Designing a minibinder for a cyanobacterial response regulator

The binder covers a mostly helical surface of a response regulator receiver protein from Cyanophyceae. Leucines, a phenylalanine and a tyrosine lie exposed there among acidic residues and asparagines, and the 92-residue minibinder meets them with its beta strands. All structures and binding effects described here, however plausible, are computed rather than measured.

Target sequence: MEILVIDYDEYSLLLIDDFLTLNNFQVLTANNARTGLQIAREQQPDLIICELNLPRLSGYEVLRILRSEPSTAGIPFWFLSFEADMATRRRALQQGADGYFTKPINLNELLSAIRDRF

Starting binder: MSVEIVELIAQGKTEKLLEITLKKAKELVEKMKGKLPPAKRVEFKDGDTTYILPFVPDRDKDGNLILRTHAFAKKKDGSIDILQEILKVKVN

Here is the predicted structure of the unmutated complex.
Amino acid sequence: MEILVIDYDEYSLLLIDDFLTLNNFQVLTANNARTGLQIAREQQPDLIICELNLPRLSGYEVLRILRSEPSTAGIPFWFLSFEADMATRRRALQQGADGYFTKPINLNELLSAIRDRF
Amino acid sequence: MSVEIVELIAQGKTEKLLEITLKKAKELVEKMKGKLPPAKRVEFKDGDTTYILPFVPDRDKDGNLILRTHAFAKKKDGSIDILQEILKVKVN
Repeated sequence: MEILVIDYDEYSLLLIDDFLTLNNFQVLTANNARTGLQIAREQQPDLIICELNLPRLSGYEVLRILRSEPSTAGIPFWFLSFEADMATRRRALQQGADGYFTKPINLNELLSAIRDRF
Repeated sequence: MSVEIVELIAQGKTEKLLEITLKKAKELVEKMKGKLPPAKRVEFKDGDTTYILPFVPDRDKDGNLILRTHAFAKKKDGSIDILQEILKVKVN
């Protein structure tokens, strides 16, 4: 199972990459939206985990673009964000996200959610 | 120079992880002499346990050098002890 993680924060990428790799997932990382979109198109990951508040091209735009392209429209897409309010969560799900998780990430909760879905 | 724990998240048996992490953080900070070091990942085995300890330098809102770090210990049975820390670096 291959998971793409998109986040501009180097520590968040290393944290999630290290943890999921230790749990025998194959992990792809991108430190910006453009690279993340390119990897999604080329590699067709089984899951995309994306920071909501990316600089320049937000996580909402990443989601919109992926949903607009037939080859990536079906890929499960989860947000991560420090924003914990229910209005932000509701908006993200209404925009087509399949999940929403808050930072600081509970790594065992993330793992459980992956195993429950896949 | 010294390091101060500012944040700590721990799951599992983390006393050894904390000791290892603080020792490695101190060594890194001493070698860099107060400059912002590049990200450093330390990986090793001790018996059947695999340890992964990345250190990512950053600055807090006041401009202080911090190290964002996690330490994972993957044991023979596949369980993982988790330690996440933010370490503030103090320059004397």

At the start, binder F72, I80 and I82 together cover target L15, F19, L22 and L107. Binder H70 lies against target Y11, L14, L15 and D18 and hydrogen bonds to D18, while binder R41 and R68 form salt bridges with target D18 and D9, respectively. Every change is in the binder. Each mutant is made from and compared with the current lead, which is initially the starting design.

Mutant 1. What do I9->K, A39->P and H70->K do together? Result: The mutant ranks far worse. Binder I9 and A39 only graze the target, whereas H70 contacts four target residues. A flexible lysine may be a poor substitute for that ring, but the mutant has no reliable bound model, and the other two changes cannot be ruled out.

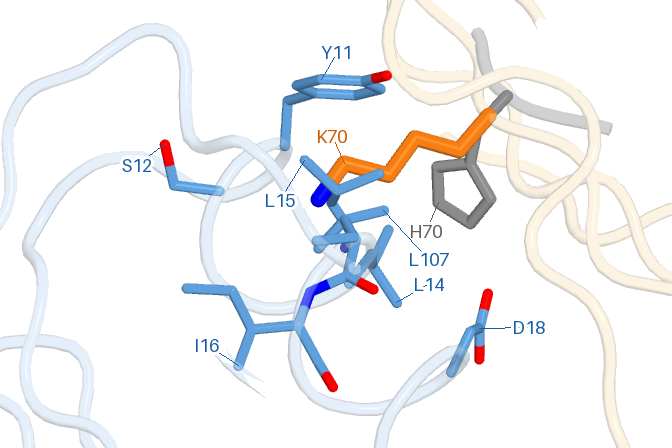
H70->K, laid onto the earlier design's pose near target Y11, L14, L15 and D18, with the old side chain gray, the new one orange and target residues blue. The close-ups each come from a single predicted structure, whose polar contacts are dashed; the description keeps to bonds found in a majority of the models.

Mutant 2. How does the binder fare with F72->W and Q84->W? Result: The calculation strongly disfavors the pair. In the current lead, F72 nestles among target L15, D18, F19, L22 and L107, and binder Q84 also touches L15. Two bulky indole rings plausibly overcrowd this area, although their contacts cannot be assigned with confidence.

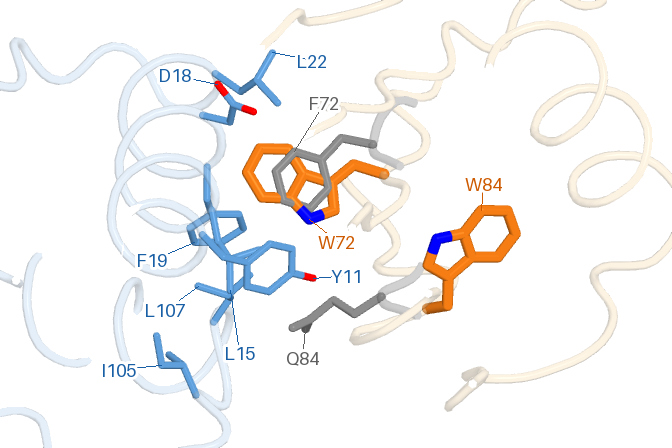
F72->W and Q84->W beside target L15, D18, F19, L22 and L107.

Mutant 3. What follows from I9->K, H70->W and I82->S? Result: The predicted effect is negative. No dependable pose emerges. Tryptophan may not reproduce the hydrogen bond from binder H70 to target D18, and a small polar serine would give up the nonpolar contact that binder I82 makes with target F19 and L107.

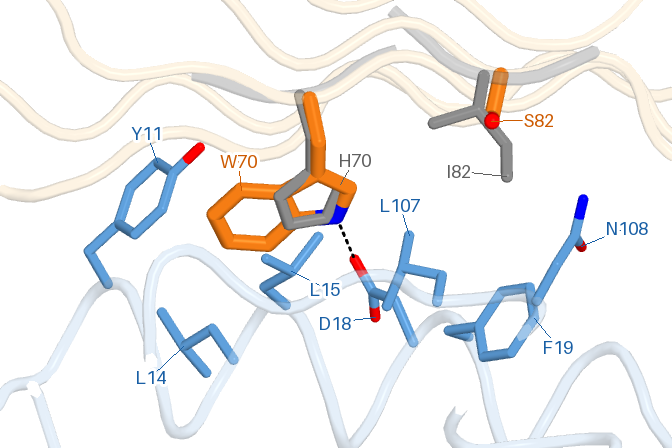
H70->W and I82->S with target Y11, D18, F19 and L107.

Mutant 4. What is the effect of E7->Q, I9->K and K45->E? Result: The mutant ranks better and becomes the current lead, with all three changes carried forward. Binder positions 7 and 45 make no lasting target contact before or after. Binder K9 brushes target P104, I105 and N106, where I9 brushes only P104, and binder H70 stops packing against target D18. These small shifts do not clearly explain the gain, but the outcome suggests that K9 is not the main problem in mutants 1 and 3.

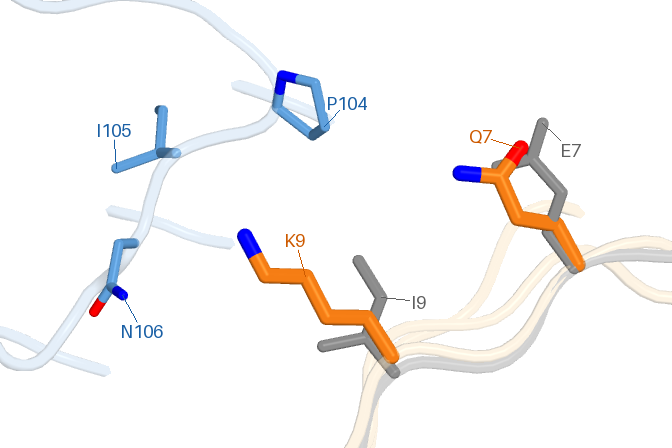
I9->K and E7->Q, shown with target P104, I105 and N106.

Mutant 5. What happens with A39->L and I82->V? Result: The pair is predicted to weaken binding. In a binder loop, L39 rests against target E10 and L14, where alanine only skims E10. Binder H70 also regains its packing with target D18, and binder Q84 gains a hydrogen bond to target Y11. However, V82, one carbon smaller than isoleucine, loses steady contact with target F19 and L107, and that loss may outweigh the additions.

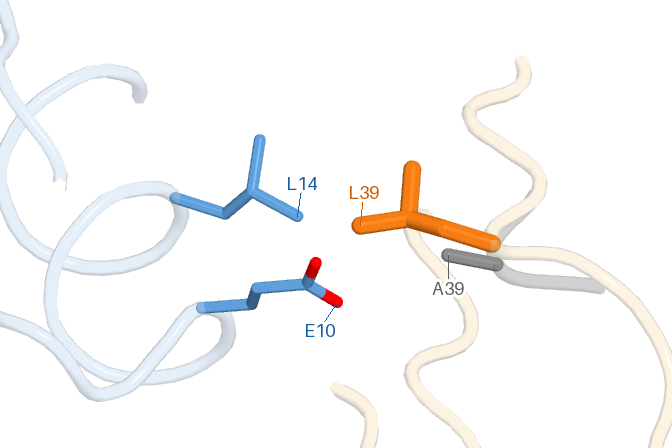
A39->L next to target E10 and L14.

Mutant 6. How do P54->L, R68->I and K74->I compare with the current lead? Result: The predicted effect is strongly negative. Isoleucine can supply neither the salt bridge from binder R68 to target D9 nor the hydrogen bond from binder K74 to the backbone of target L22. Leucine also adds bulk where binder P54 lightly touches target L14 and D18. Without a trustworthy pose, any of these could be responsible.

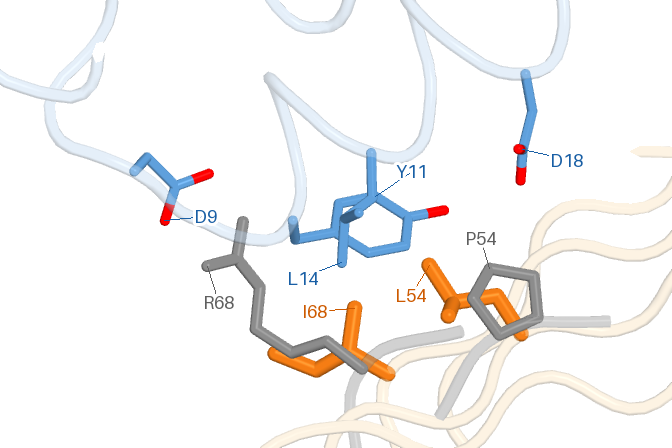
P54->L and R68->I with target D9, Y11, L14 and D18.

Mutant 7. What comes of V56->M and R68->Q? Result: The mutant ranks far worse, and its placement on the target is uncertain. In the current lead, V56 sits against target E10 and Y11, and binder R68 touches Y11 while pairing with target D9. Losing that charge pair is a possible cause shared with mutant 6, though the longer methionine may also fit poorly.

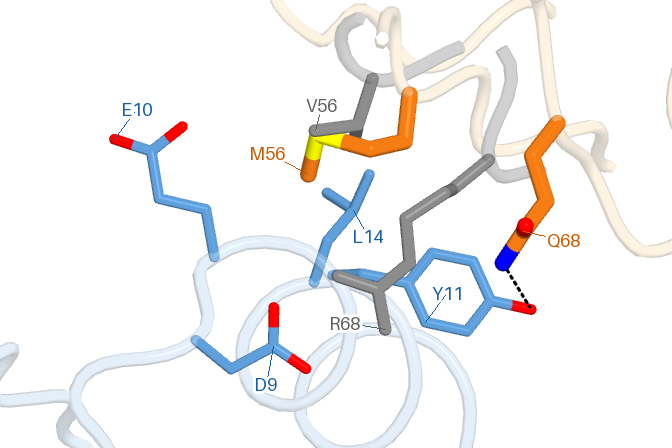
V56->M and R68->Q near target D9, E10, Y11 and L14.

Mutant 8. What does the calculation make of K9->R and I82->A? Result: It heavily disfavors them and yields no convincing complex. Arginine keeps the positive charge at binder position 9, but alanine removes most of the side chain that reaches target F19 and L107. As in mutant 5, lost hydrophobic packing is a reasonable suspect.

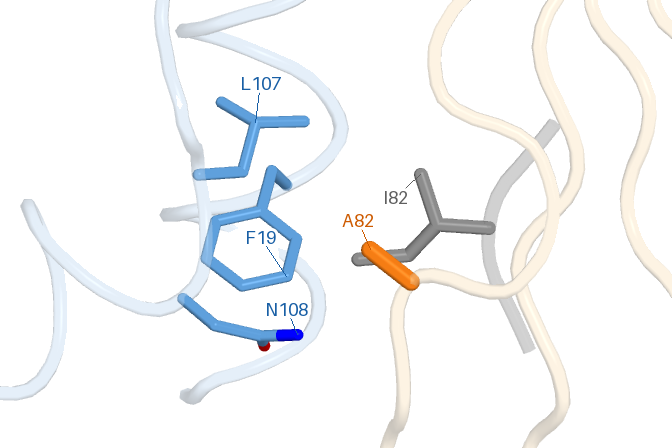
I82->A with target F19, L107 and N108.

Mutant 9. Where do L8->I and I52->V leave the design? Result: The pair is favored by the calculation, and both changes enter the current lead. Binder position 8 has no steady target contact with either side chain, and V52 lies against target D18 and L22 just as I52 does. The contacts do not explain the gain, though isoleucine and valine both generally suit beta strands.

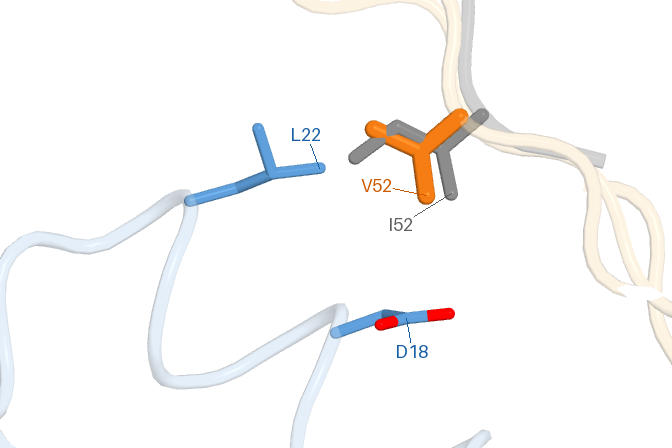
I52->V beside target D18 and L22.

Mutant 10. What if Q11->E is combined with I82->V? Result: Binding is predicted to weaken greatly. Binder E11 still touches target N108 but lacks the hydrogen bond that Q11 makes, and binder V82 only just reaches target F19 and L107. Once again a smaller residue at 82 accompanies a worse ranking, although it is not changed alone.

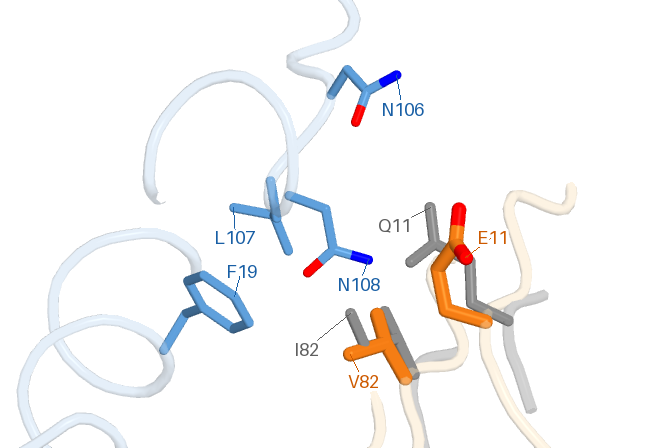
I82->V and Q11->E with target F19, N106, L107 and N108.

Mutant 11. How do Q7->K, D58->E and E85->M affect the design? Result: The mutant ranks worse. Binder positions 7 and 58 have no persistent target contact either way. In the current lead, E85 lies against target Y11 and makes a backbone hydrogen bond to it, and M85 does neither. Binder Q84 also loses a hydrogen bond to the backbone of target I105. These losses may contribute, despite renewed packing of binder H70 against target D18.

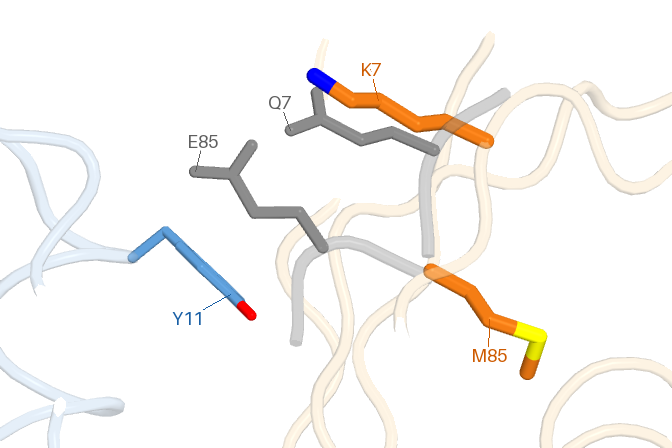
E85->M and Q7->K, shown with target Y11.

Mutant 12. What do V56->K and I80->F bring? Result: They are strongly disfavored by the calculation, with no reliable pose to inspect. Lysine could in principle pair with target E10, but it replaces a compact valine that fits against target E10 and Y11. Phenylalanine may be too large for the place binder I80 occupies against target F19 and L22.

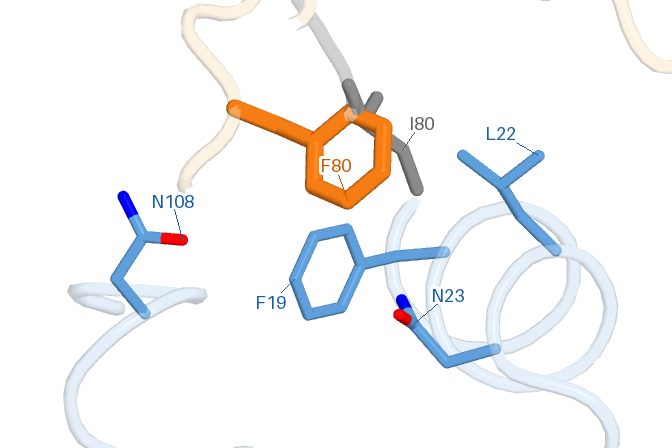
I80->F near target F19, L22, N23 and N108.

Mutant 13. How does the design respond to F72->Y and E85->N? Result: The predicted effect is large and negative. Tyrosine adds a hydroxyl where binder F72 meets target F19, L22 and L107, and burying it there could be costly. The change at binder position 85 may also disturb contact with target Y11. The modelled complex is too uncertain to confirm either idea.

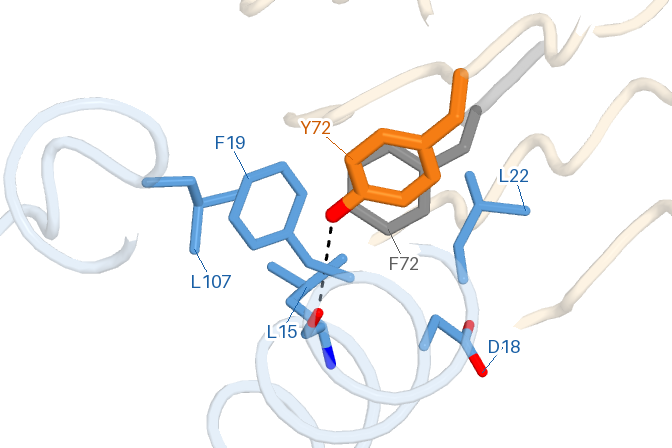
F72->Y among target L15, D18, F19, L22 and L107.

Mutant 14. What about E85->M together with V91->P? Result: The calculation disfavors this mutant. Binder position 91, in a loop, makes no steady target contact as either residue. As in mutant 11, M85 loses contact with target Y11, binder Q84 loses its bond to target I105, and binder H70 regains packing with target D18. The repeat suggests that methionine drives these shifts. Here binder V56 also stops packing against target E10.

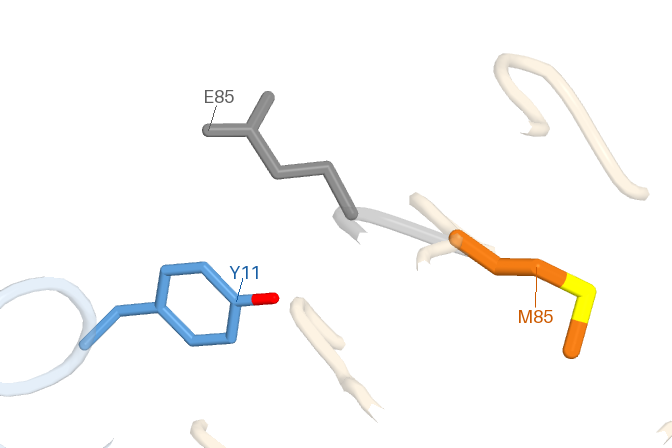
E85->M with target Y11.

Mutant 15. What is the outcome of Q11->E with D58->E? Result: The pair is predicted to weaken binding. Binder E11 keeps the hydrogen bond to target N108, and binder position 58 still has no steady contact. The differences lie elsewhere: binder H70 trades packing with target Y11 for D18, and binder Q84 and E85 lose their hydrogen bonds to target I105 and Y11, respectively. The interface may shift, but the changed residues' own contacts do not show why.

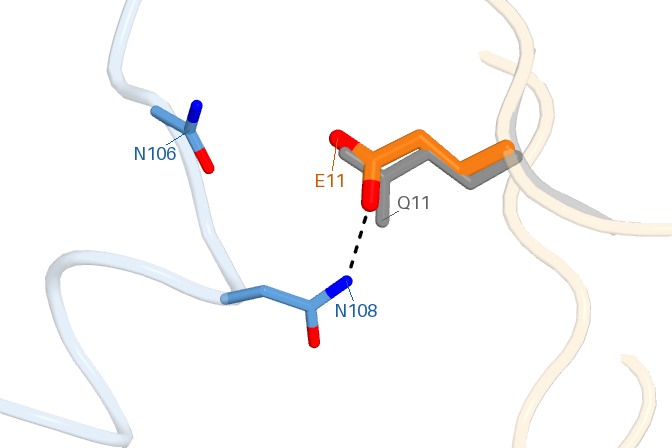
Q11->E beside target N106 and N108.

Mutant 16. What is the outcome of Q11->E with P54->A? Result: The mutant ranks far better and becomes the current lead. Binder E11 retains the hydrogen bond to target N108, and binder A54 grazes only target D18, where proline also grazes L14. Binder K9 gains a hydrogen bond to the backbone of target I105, and binder H70 packs against target D18 again. Binder Q84 switches its hydrogen bond from target I105 to Y11, while binder E85 lets go of Y11, so that contact appears dispensable. Since Q11->E also occurs in two disfavored mutants, P54->A is the likelier contributor, perhaps because alanine restores a backbone NH to the strand, but neither change is tested alone.

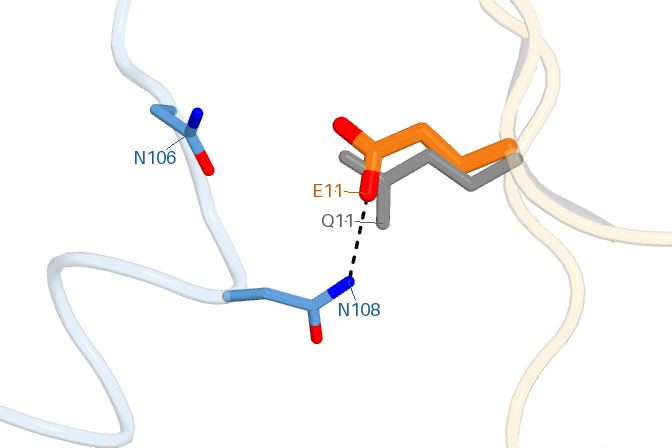
Q11->E with target N106 and N108.

Mutant 16 is the best design overall. It carries E7->Q, L8->I, I9->K, Q11->E, K45->E, I52->V and P54->A, ranks far better than the start, and has a confidently predicted interface.

Final binder: MSVEIVQIKAEGKTEKLLEITLKKAKELVEKMKGKLPPAKRVEFEDGDTTYVLAFVPDRDKDGNLILRTHAFAKKKDGSIDILQEILKVKVN

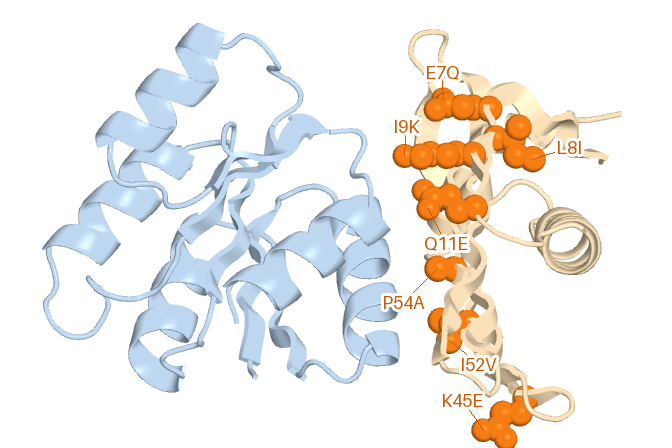
The whole final complex, with the target pale blue, the binder pale orange and side chains that differ from the start as orange spheres.

What does this target want from a binder? The predictions favor closely fitted nonpolar side chains over target F19, L22 and L107: phenylalanine at binder position 72, isoleucines at 80 and 82, and valine at 52. They also favor a compact valine at 56 against target E10 and Y11, and histidine at 70, which combines ring packing with a hydrogen bond to target D18.

Around this center, the favored design pairs binder R41 and R68 with target D18 and D9. Binder K9 and K74 hydrogen bond to the target backbone at I105 and L22, binder E11 to target N108, and binder Q84 and the T69 backbone to target Y11. Alanine at binder position 54 is favored in combination with E11.

The predictions argue against shrinking binder I82, enlarging V56, F72, I80 or Q84, or replacing H70, R68 or E85. Each of these warnings comes from mutants with several changes, so it carries most weight where the pattern repeats, as it does at I82.